# Mutating a nanobody against ribosomal protein bS18

The target, small ribosomal subunit protein bS18 from Alphaproteobacteria: MRKNNLNAKTRSCPLEGVGADLINYKNIKLLEQFVSERGKILPSRITGVHAKKQRALKKEIKRARALALLPYEYI

The starting binder, a 121-residue nanobody: QVQLQESGGGLVQAGGSLRLSCAASGRSISDFDMGWYRQAPGKERELVATITSGGTTDYADSVRGRFTIARDNAKNTVYLQMNSLNPEDTAVYYCNAILLNRREETRYDYWGQGTQVTVSS

Here is the predicted structure of the unmutated complex.
């Protein structure tokens, strides 16, 4: 091992340690951090959320919007 | 321009407890997702515990029930209470902070320098 693996300290999924059962429409404080001030669901390219959890976020945010718990996107 | 400084590590006998602190400076951590990671010699870094800005917590299976993560936004500090320690918990523990800026739609990452925890048998 020649090189220090400091790159292992780089970007991580912010939901990696968060169980999928905690990504749900009732957990608004969790969901809203992944929604911009305009109400747009932040893309995984920006947030670093892995694909499976990104799909869960999208699903649950849309559910929360339908239940009037989160706003829809606006200009 | 957030700086994270871990403390509270040291040598402890198996079955013992330690409390790690991660003090933040430069900016309030209230909007940050905070986590503790660890890396033992020759192993990959692993996530130990996380606490989101909204207060949601979760743990790696290997530490669940023994470790507790907590945040005190007034003291700008995150804690990791480690109970029932065993030699396999020996590692350098790192504090991590992630800010998702919802206005800018950007992400910022911060890491501490680490604190050594050594559990003797």
């Amino acid at each position: 091992m020649r090189k220090n693996n400091l790159n292992a300290k780089t970007r991580s999924c912010p939901l990696e340690g968060v169980g999928a059962d905690l990504i749900n429409y009732k957990n608004i404080k969790l969901l809203e951090q992944f929604v911009s001030e305009r109400g747009k669901i932040l893309p995984s390219r920006i947030t670093g959320v892995h694909a499976k959890k990104q799909r869960a976020l999208k699903k649950e945010i849309k559910r929360a919007r339908a239940l009037a718990l989160l706003p829809y996107e606006y200009i | 321009q957030v700086q994270l400084q871990e403390s509270g590590g040291g040598l402890v006998q198996a079955g013992g407890s330690l409390r790690l602190s991660c003090a933040a400076s430069g900016r309030s951590i209230s909007d940050f997702d905070m986590g503790w990671y660890r890396q033992a010699p020759g192993k990959e870094r692993e996530l130990v515990a996380t606490i989101t800005s909204g207060g949601t917590t979760d743990y790696a299976d290997s530490v669940r029930g023994r470790f507790t993560i907590a945040r005190d936004n007034a003291k700008n500090t995150v804690y990791l209470q480690m109970n029932s320690l065993n030699p396999e918990d020996t590692a350098v523990y790192y504090c991590n902070a992630i800010l998702l800026n919802r206005r800018e739609e950007t992400r910022y990452d911060y890491w501490g320098q680490g604190t050594q925890v050594t559990v003797s048998s």

The target site combines helical residues, including Leu22, Leu30, Gln33, Phe34 and Thr47, with loop residues such as Pro14, Gly17, Val18, Ser36 and Lys40. The nanobody meets it with all three complementarity-determining regions (CDRs) and part of its framework. Numbering runs sequentially along each chain rather than by an antibody scheme, and all mutations are in the binder. Every structure here is a computed model, and every effect on binding is predicted from those models rather than measured.

Each mutant is built on, and compared with, the best design so far.

## p.Thr50Gly and p.Arg107Phe

With p.Thr50Gly in CDR2 and p.Arg107Phe in CDR3, predicted affinity decreases sharply. Thr50 originally rests against target Gly17, while Arg107 hydrogen-bonds to the backbone of target Ser12 and Thr47. Glycine removes a side chain and phenylalanine cannot donate those bonds, so either could be responsible. The mutant has no reliable placement on the target.

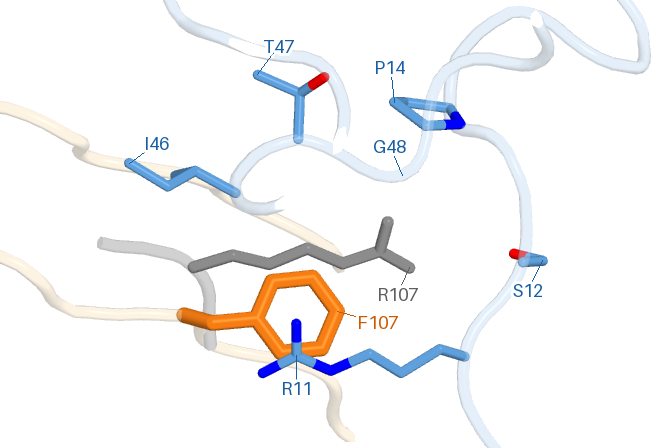
The p.Arg107Phe mutant is overlaid on the earlier pose near target Arg11, Ser12 and Thr47, with the old side chain gray, the new one orange and target residues blue. In every panel, a dashed line is a polar contact in that particular model; some don't hold up in repeat predictions, and the text doesn't count them.

## p.Gly54Glu and p.Ile98Leu

The modelled interface deteriorates greatly with p.Gly54Glu in CDR2 and p.Ile98Leu in CDR3. Gly54 only grazes target Lys29 and Gln33, and Ile98 sits against target Pro14. Added bulk at 54 or shifted branching at 98 might disturb the fit, but the mutant's pose is too uncertain to tell.

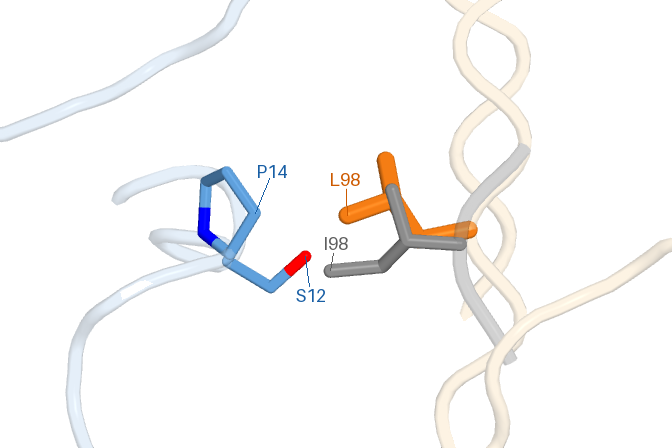
The p.Ile98Leu mutation is shown with target Ser12 and Pro14.

## p.Leu99Arg

On its own, p.Leu99Arg in CDR3 causes a large decrease in predicted affinity. Leu99 has no consistent target contact, yet the mutant finds no dependable binding position. The contacts do not explain this; leucine may help support the loop's shape.

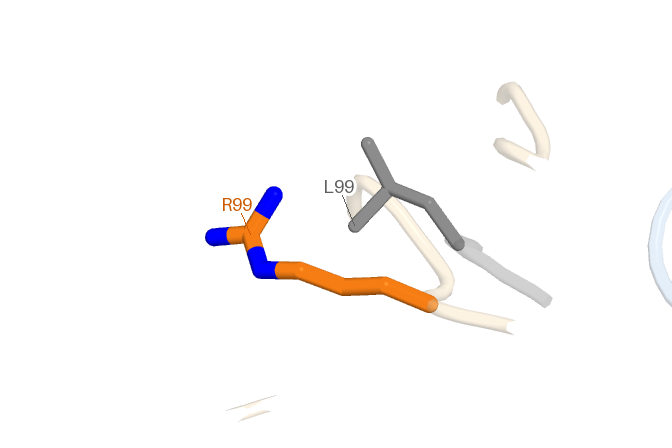
The p.Leu99Arg mutation is shown, with no target residue close enough to draw.

## p.Thr56Gly and p.Asp58Asn

Combining p.Thr56Gly and p.Asp58Asn in CDR2 makes the modelled interface deteriorate. Gly56 gives up threonine's contact with target Leu22 and its hydrogen bond to Asn27. Asn58 only skims the target's Gly17 loop, losing aspartate's bond to the Gly19 backbone. The binder shifts, and its Ile98 leaves target Pro14, suggesting that this part of CDR2 helps hold the pose.

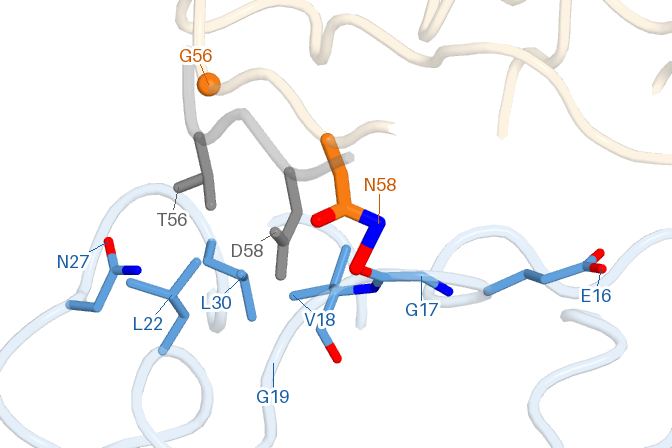
The p.Thr56Gly and p.Asp58Asn mutations appear with target Gly17, Gly19, Leu22 and Asn27.

## p.Thr52Val and p.Thr56Ile

Predicted affinity increases with p.Thr52Val and p.Thr56Ile, both in CDR2. Val52 lightly touches target Val18 and Gln33, as threonine does, and also Pro14 and Leu30. Ile56 trades target Leu22 and the Asn27 hydrogen bond for Leu30. Replacing hydroxyls with hydrocarbon plausibly suits this largely nonpolar patch, even though binder Arg103 loses its salt bridge to target Glu37. Both mutations are carried forward.

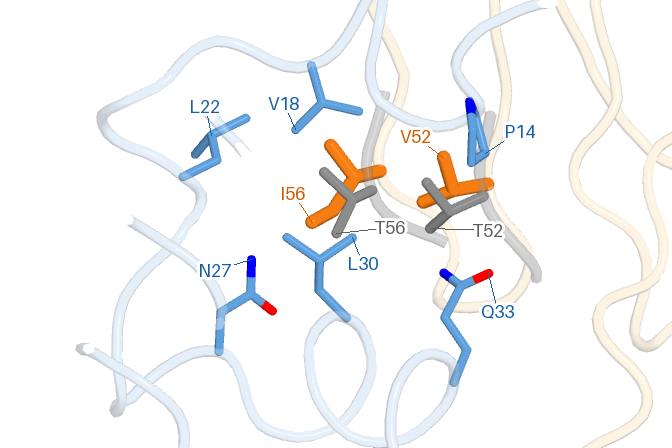
The p.Thr52Val and p.Thr56Ile mutations appear with target Val18, Leu22, Asn27 and Leu30.

## p.Arg102His

After p.Arg102His in CDR3, the modelled interface deteriorates severely. Arg102 hydrogen-bonds to the backbone of target Glu32, Val35 and Ser36, and its own backbone pairs with that of Glu37. Histidine is shorter and usually neutral, so it probably cannot reproduce the side chain's network. No credible pose emerges.

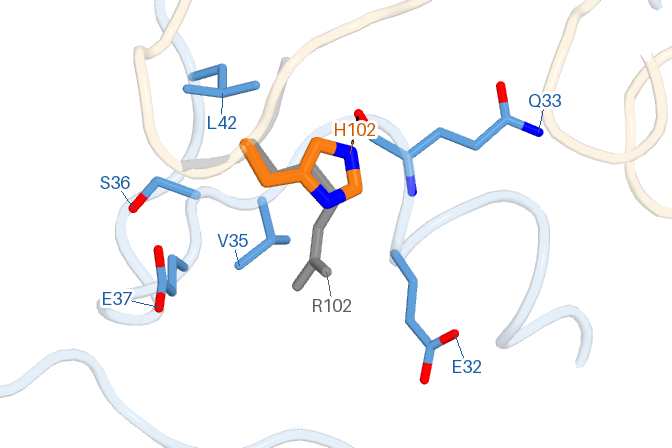
The p.Arg102His mutation is shown with target Glu32, Val35, Ser36 and Glu37.

## p.Glu105Asn and p.Arg107Lys

The CDR3 pair p.Glu105Asn and p.Arg107Lys brings a steep decrease in predicted affinity. Glu105 hydrogen-bonds to target Ser36 and forms a salt bridge with Lys40, which neutral asparagine cannot do. Lysine keeps Arg107's charge but lacks the broad guanidinium group suited to bridging the backbone of target Ser12 and Thr47. The mutant cannot be placed reliably, and either loss could matter.

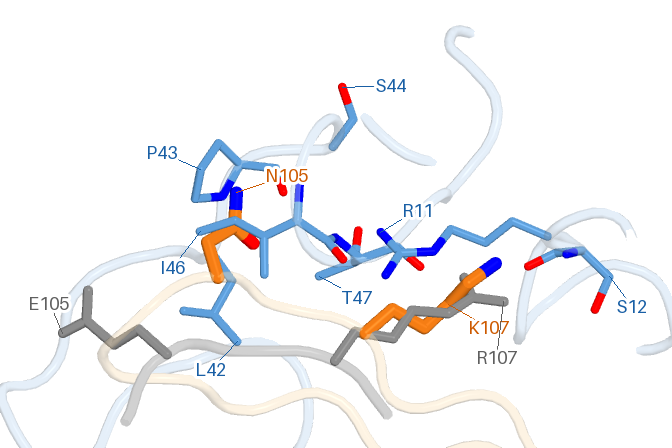
The mutant with p.Glu105Asn and p.Arg107Lys is overlaid on the earlier pose near target Ser12, Leu42 and Thr47.

## p.Asp33Tyr and p.Thr106Gly

With p.Asp33Tyr in CDR1 and p.Thr106Gly in CDR3, predicted affinity decreases. Tyr33 exchanges aspartate's hydrogen bond to target Gln33 for contact with Pro14, while position 106 still just brushes target Ile46. Binder Asp109 also loses its salt bridge to target Arg11. The cost could come from tyrosine's fit or from glycine loosening CDR3.

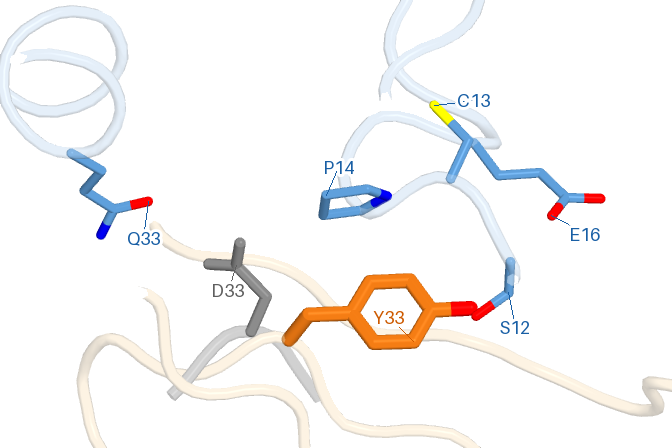
The p.Asp33Tyr mutation is shown with target Pro14, Glu16 and Gln33.

## p.Asp58Asn and p.Ile98Val

Pairing p.Asp58Asn in CDR2 with p.Ile98Val in CDR3 makes the modelled interface deteriorate markedly. Asn58 keeps the contact with target Gly17, adds a hydrogen bond to its backbone and reaches Val18. The shorter Val98 loses target Pro14 and only grazes Ser12. That lost nonpolar contact is a plausible cause, although asparagine cannot be cleared.

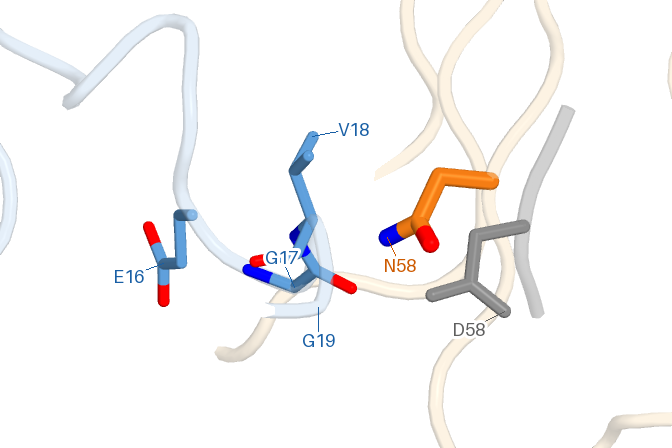
The p.Asp58Asn mutation is shown with target Glu16, Gly17 and Val18.

## p.Glu105Leu and p.Thr106Arg

Predicted affinity decreases when CDR3 carries p.Glu105Leu and p.Thr106Arg. Leu105 stays against target Ser36 but loses the hydrogen bond to it, the Lys40 salt bridge and the Leu42 contact. Arg106, like threonine, scarcely reaches target Ile46, and the bridge from binder Asp109 to target Arg11 disappears. Removing an acid and adding a base may both be unhelpful beside this basic surface.

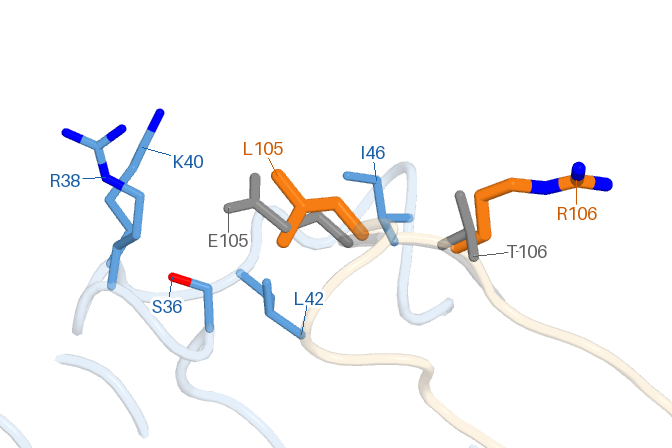
The p.Glu105Leu and p.Thr106Arg mutations appear with target Ser36, Lys40, Leu42 and Ile46.

## p.Leu100Val and p.Arg107Ile

The modelled interface deteriorates with p.Leu100Val and p.Arg107Ile in CDR3. Leu100 nestles against target Gln33, Phe34 and Thr47, which the shorter valine only skims. Ile107 contacts target Pro14 and Thr47 but cannot make arginine's hydrogen bonds, and binder Asp109 loses target Arg11. New hydrogen bonds from binder Tyr37 and Ser53 apparently do not compensate.

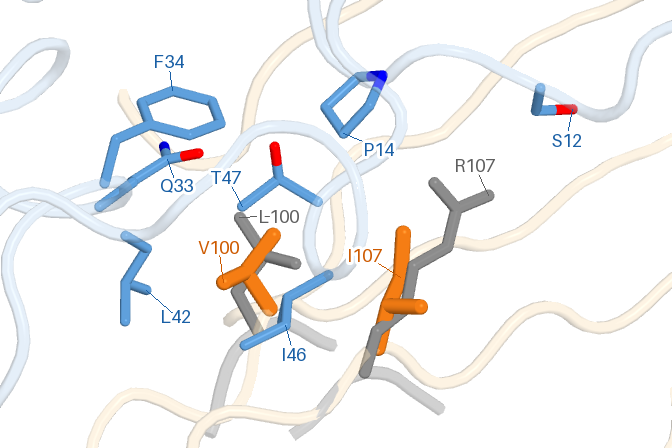
The p.Leu100Val and p.Arg107Ile mutations appear with target Ser12, Pro14, Phe34 and Thr47.

## p.Ser53Val

The CDR2 mutation p.Ser53Val increases predicted affinity. Serine hardly reaches target Gln33, whereas valine lies against both Lys29 and Gln33, probably covering the hydrocarbon portions of these polar side chains. Binder Val52 and Ile56 also settle onto target Val18 and Leu22, respectively, although Arg102 loses its bond to the target's Ser36 backbone. Val53 joins the best design so far.

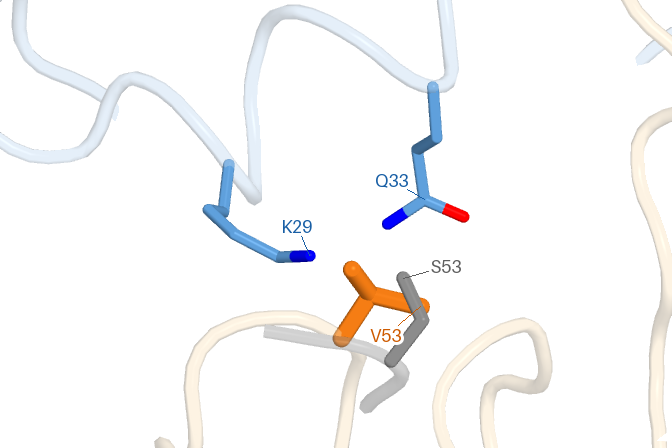
The p.Ser53Val mutation is shown with target Lys29 and Gln33.

## p.Thr106Asp

Introducing p.Thr106Asp in CDR3 decreases predicted affinity. Both side chains make only glancing contact with target Ile46, and binder Arg103 even regains its salt bridge to target Glu37. The contacts leave the result unexplained, though threonine's branched side chain may favor a useful loop shape.

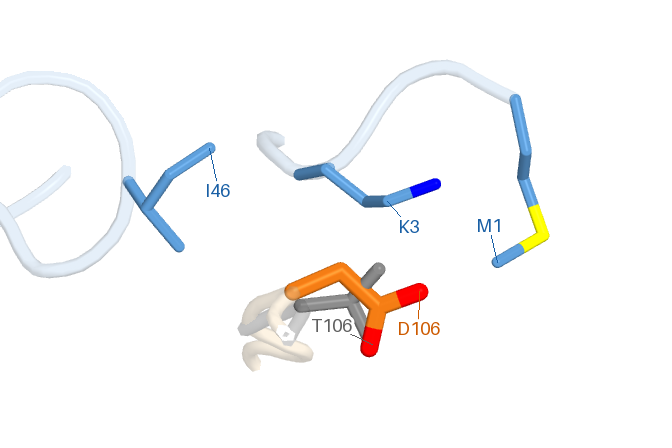
The p.Thr106Asp mutation is shown with target Met1, Lys3 and Ile46.

## p.Glu105Val

With p.Glu105Val alone in CDR3, the modelled interface deteriorates sharply. Valine keeps the contact with target Leu42 but loses Ser36 and the Lys40 salt bridge, and the binder shifts. This mutant isolates position 105, suggesting that nonpolar contact cannot replace glutamate's reach and charge.

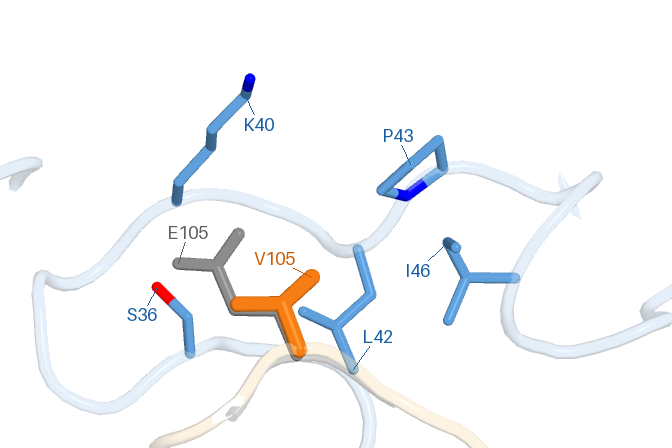
The p.Glu105Val mutation is shown with target Ser36, Lys40 and Leu42.

## p.Ile56Gly and p.Glu105Gly

A large decrease in predicted affinity follows p.Ile56Gly in CDR2 and p.Glu105Gly in CDR3. Gly56 loses target Val18 and only grazes Leu22. Gly105 loses target Ser36 and Lys40, and hardly reaches Leu42. The pose shifts, as might be expected when side chains are stripped from separate parts of the interface.

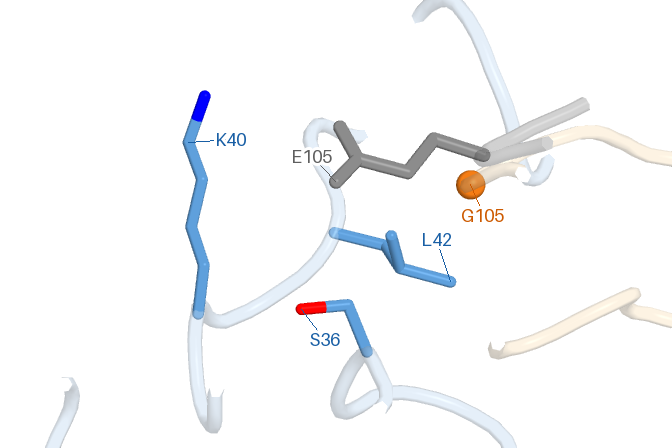
The p.Glu105Gly mutation is shown with target Ser36, Lys40 and Leu42.

## p.Asp33Phe and p.Asn101Asp

The modelled interface improves with p.Asp33Phe in CDR1 and p.Asn101Asp in CDR3. In place of aspartate's hydrogen bond to target Gln33, Phe33 fits among Pro14, Leu30, Gln33 and Phe34, a mostly nonpolar setting suited to an aromatic ring. Binder Asp31 also gains contact with target Gln33. Position 101 makes no consistent target contact before or after, so the ring is the likelier contributor, though it is not tested alone. The earlier Tyr33 has an extra hydroxyl and a different partner mutation, either of which might explain the contrast. Phe33 and Asp101 are both kept.

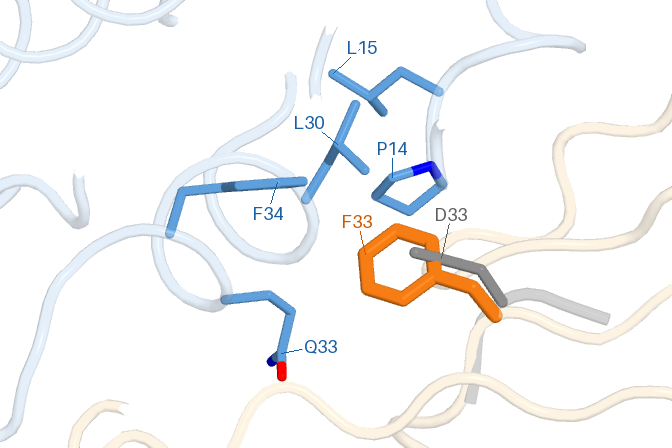
The p.Asp33Phe mutation is shown with target Pro14, Leu30, Gln33 and Phe34.

## p.Phe33Arg and p.Asp58Leu

Together, p.Phe33Arg in CDR1 and p.Asp58Leu in CDR2 decrease predicted affinity. Arg33 leaves the ring's contacts behind to form a salt bridge with target Glu16, while Leu58 keeps target Gly17 and adds Val18. The binder shifts, its Val53 losing target Lys29 and its Ile56 losing Val18. An exposed salt bridge may be poor compensation for that nonpolar packing.

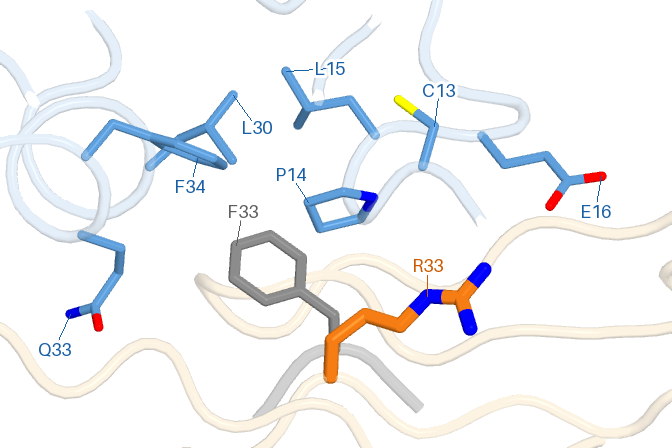
The p.Phe33Arg mutation is shown with target Pro14, Glu16, Leu30 and Phe34.

## p.Val53Tyr

The modelled interface deteriorates with p.Val53Tyr in CDR2. Valine contacts target Lys29, Leu30 and Gln33, but tyrosine retains only Lys29. Binder Phe33 also loses target Leu30, and Arg102 no longer rests against Glu32. Serine seems too small or polar here and tyrosine too bulky, with valine fitting between them.

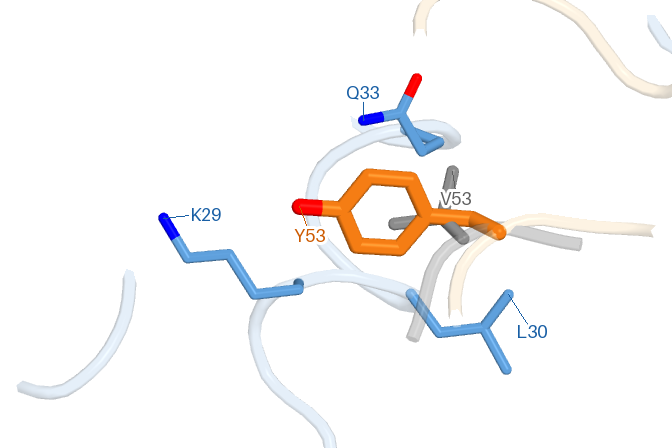
The p.Val53Tyr mutation is shown with target Lys29, Leu30 and Gln33.

## What this target wants from a binder

The best design overall carries p.Asp33Phe, p.Thr52Val, p.Ser53Val, p.Thr56Ile and p.Asn101Asp. Its predicted affinity is far higher than that of the start, and its interface is modelled with confidence.

Its sequence is: QVQLQESGGGLVQAGGSLRLSCAASGRSISDFFMGWYRQAPGKERELVATIVVGGITDYADSVRGRFTIARDNAKNTVYLQMNSLNPEDTAVYYCNAILLDRREETRYDYWGQGTQVTVSS

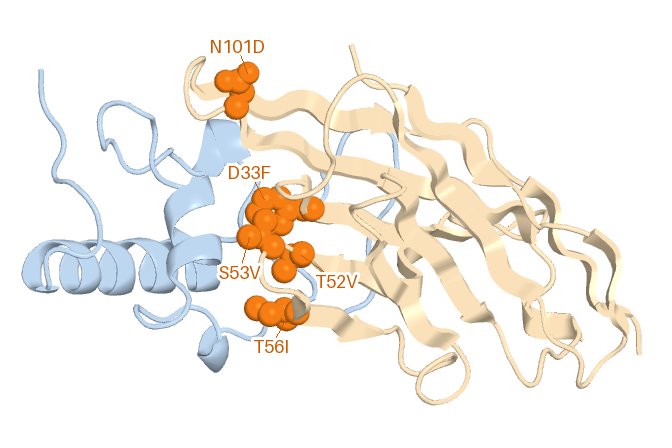
The whole final complex shows the target in pale blue and the binder in pale orange, with side chains that differ from the start as orange spheres.

The predictions favor nonpolar side chains over the target patch formed by Pro14, Val18, Leu22, Leu30 and Phe34. On the binder, that means phenylalanine at 33, compact valines at 52 and 53, and isoleucine at 56, alongside the original Ile98 and Leu100. Of these, only position 53 is tested alone.

They also favor keeping the polar anchors of CDR3. Binder Arg102 bonds to the target backbone at Glu32 and Val35, and Glu105 engages target Ser36 and Lys40. Binder Arg107 bonds to the backbone of target Ser12 and Thr47, with Asp109 pairing with the neighboring target Arg11. The evidence is most direct for Arg102 and Glu105.

The models argue against removing those anchors, shortening the side chains at binder positions 56, 98 and 100, or putting a bulky ring at 53. They offer no support for replacing Asp58, although it only changes alongside other mutations. Finally, little contact does not make a position free to change: the predictions favor leaving binder Leu99 and Thr106 as they are.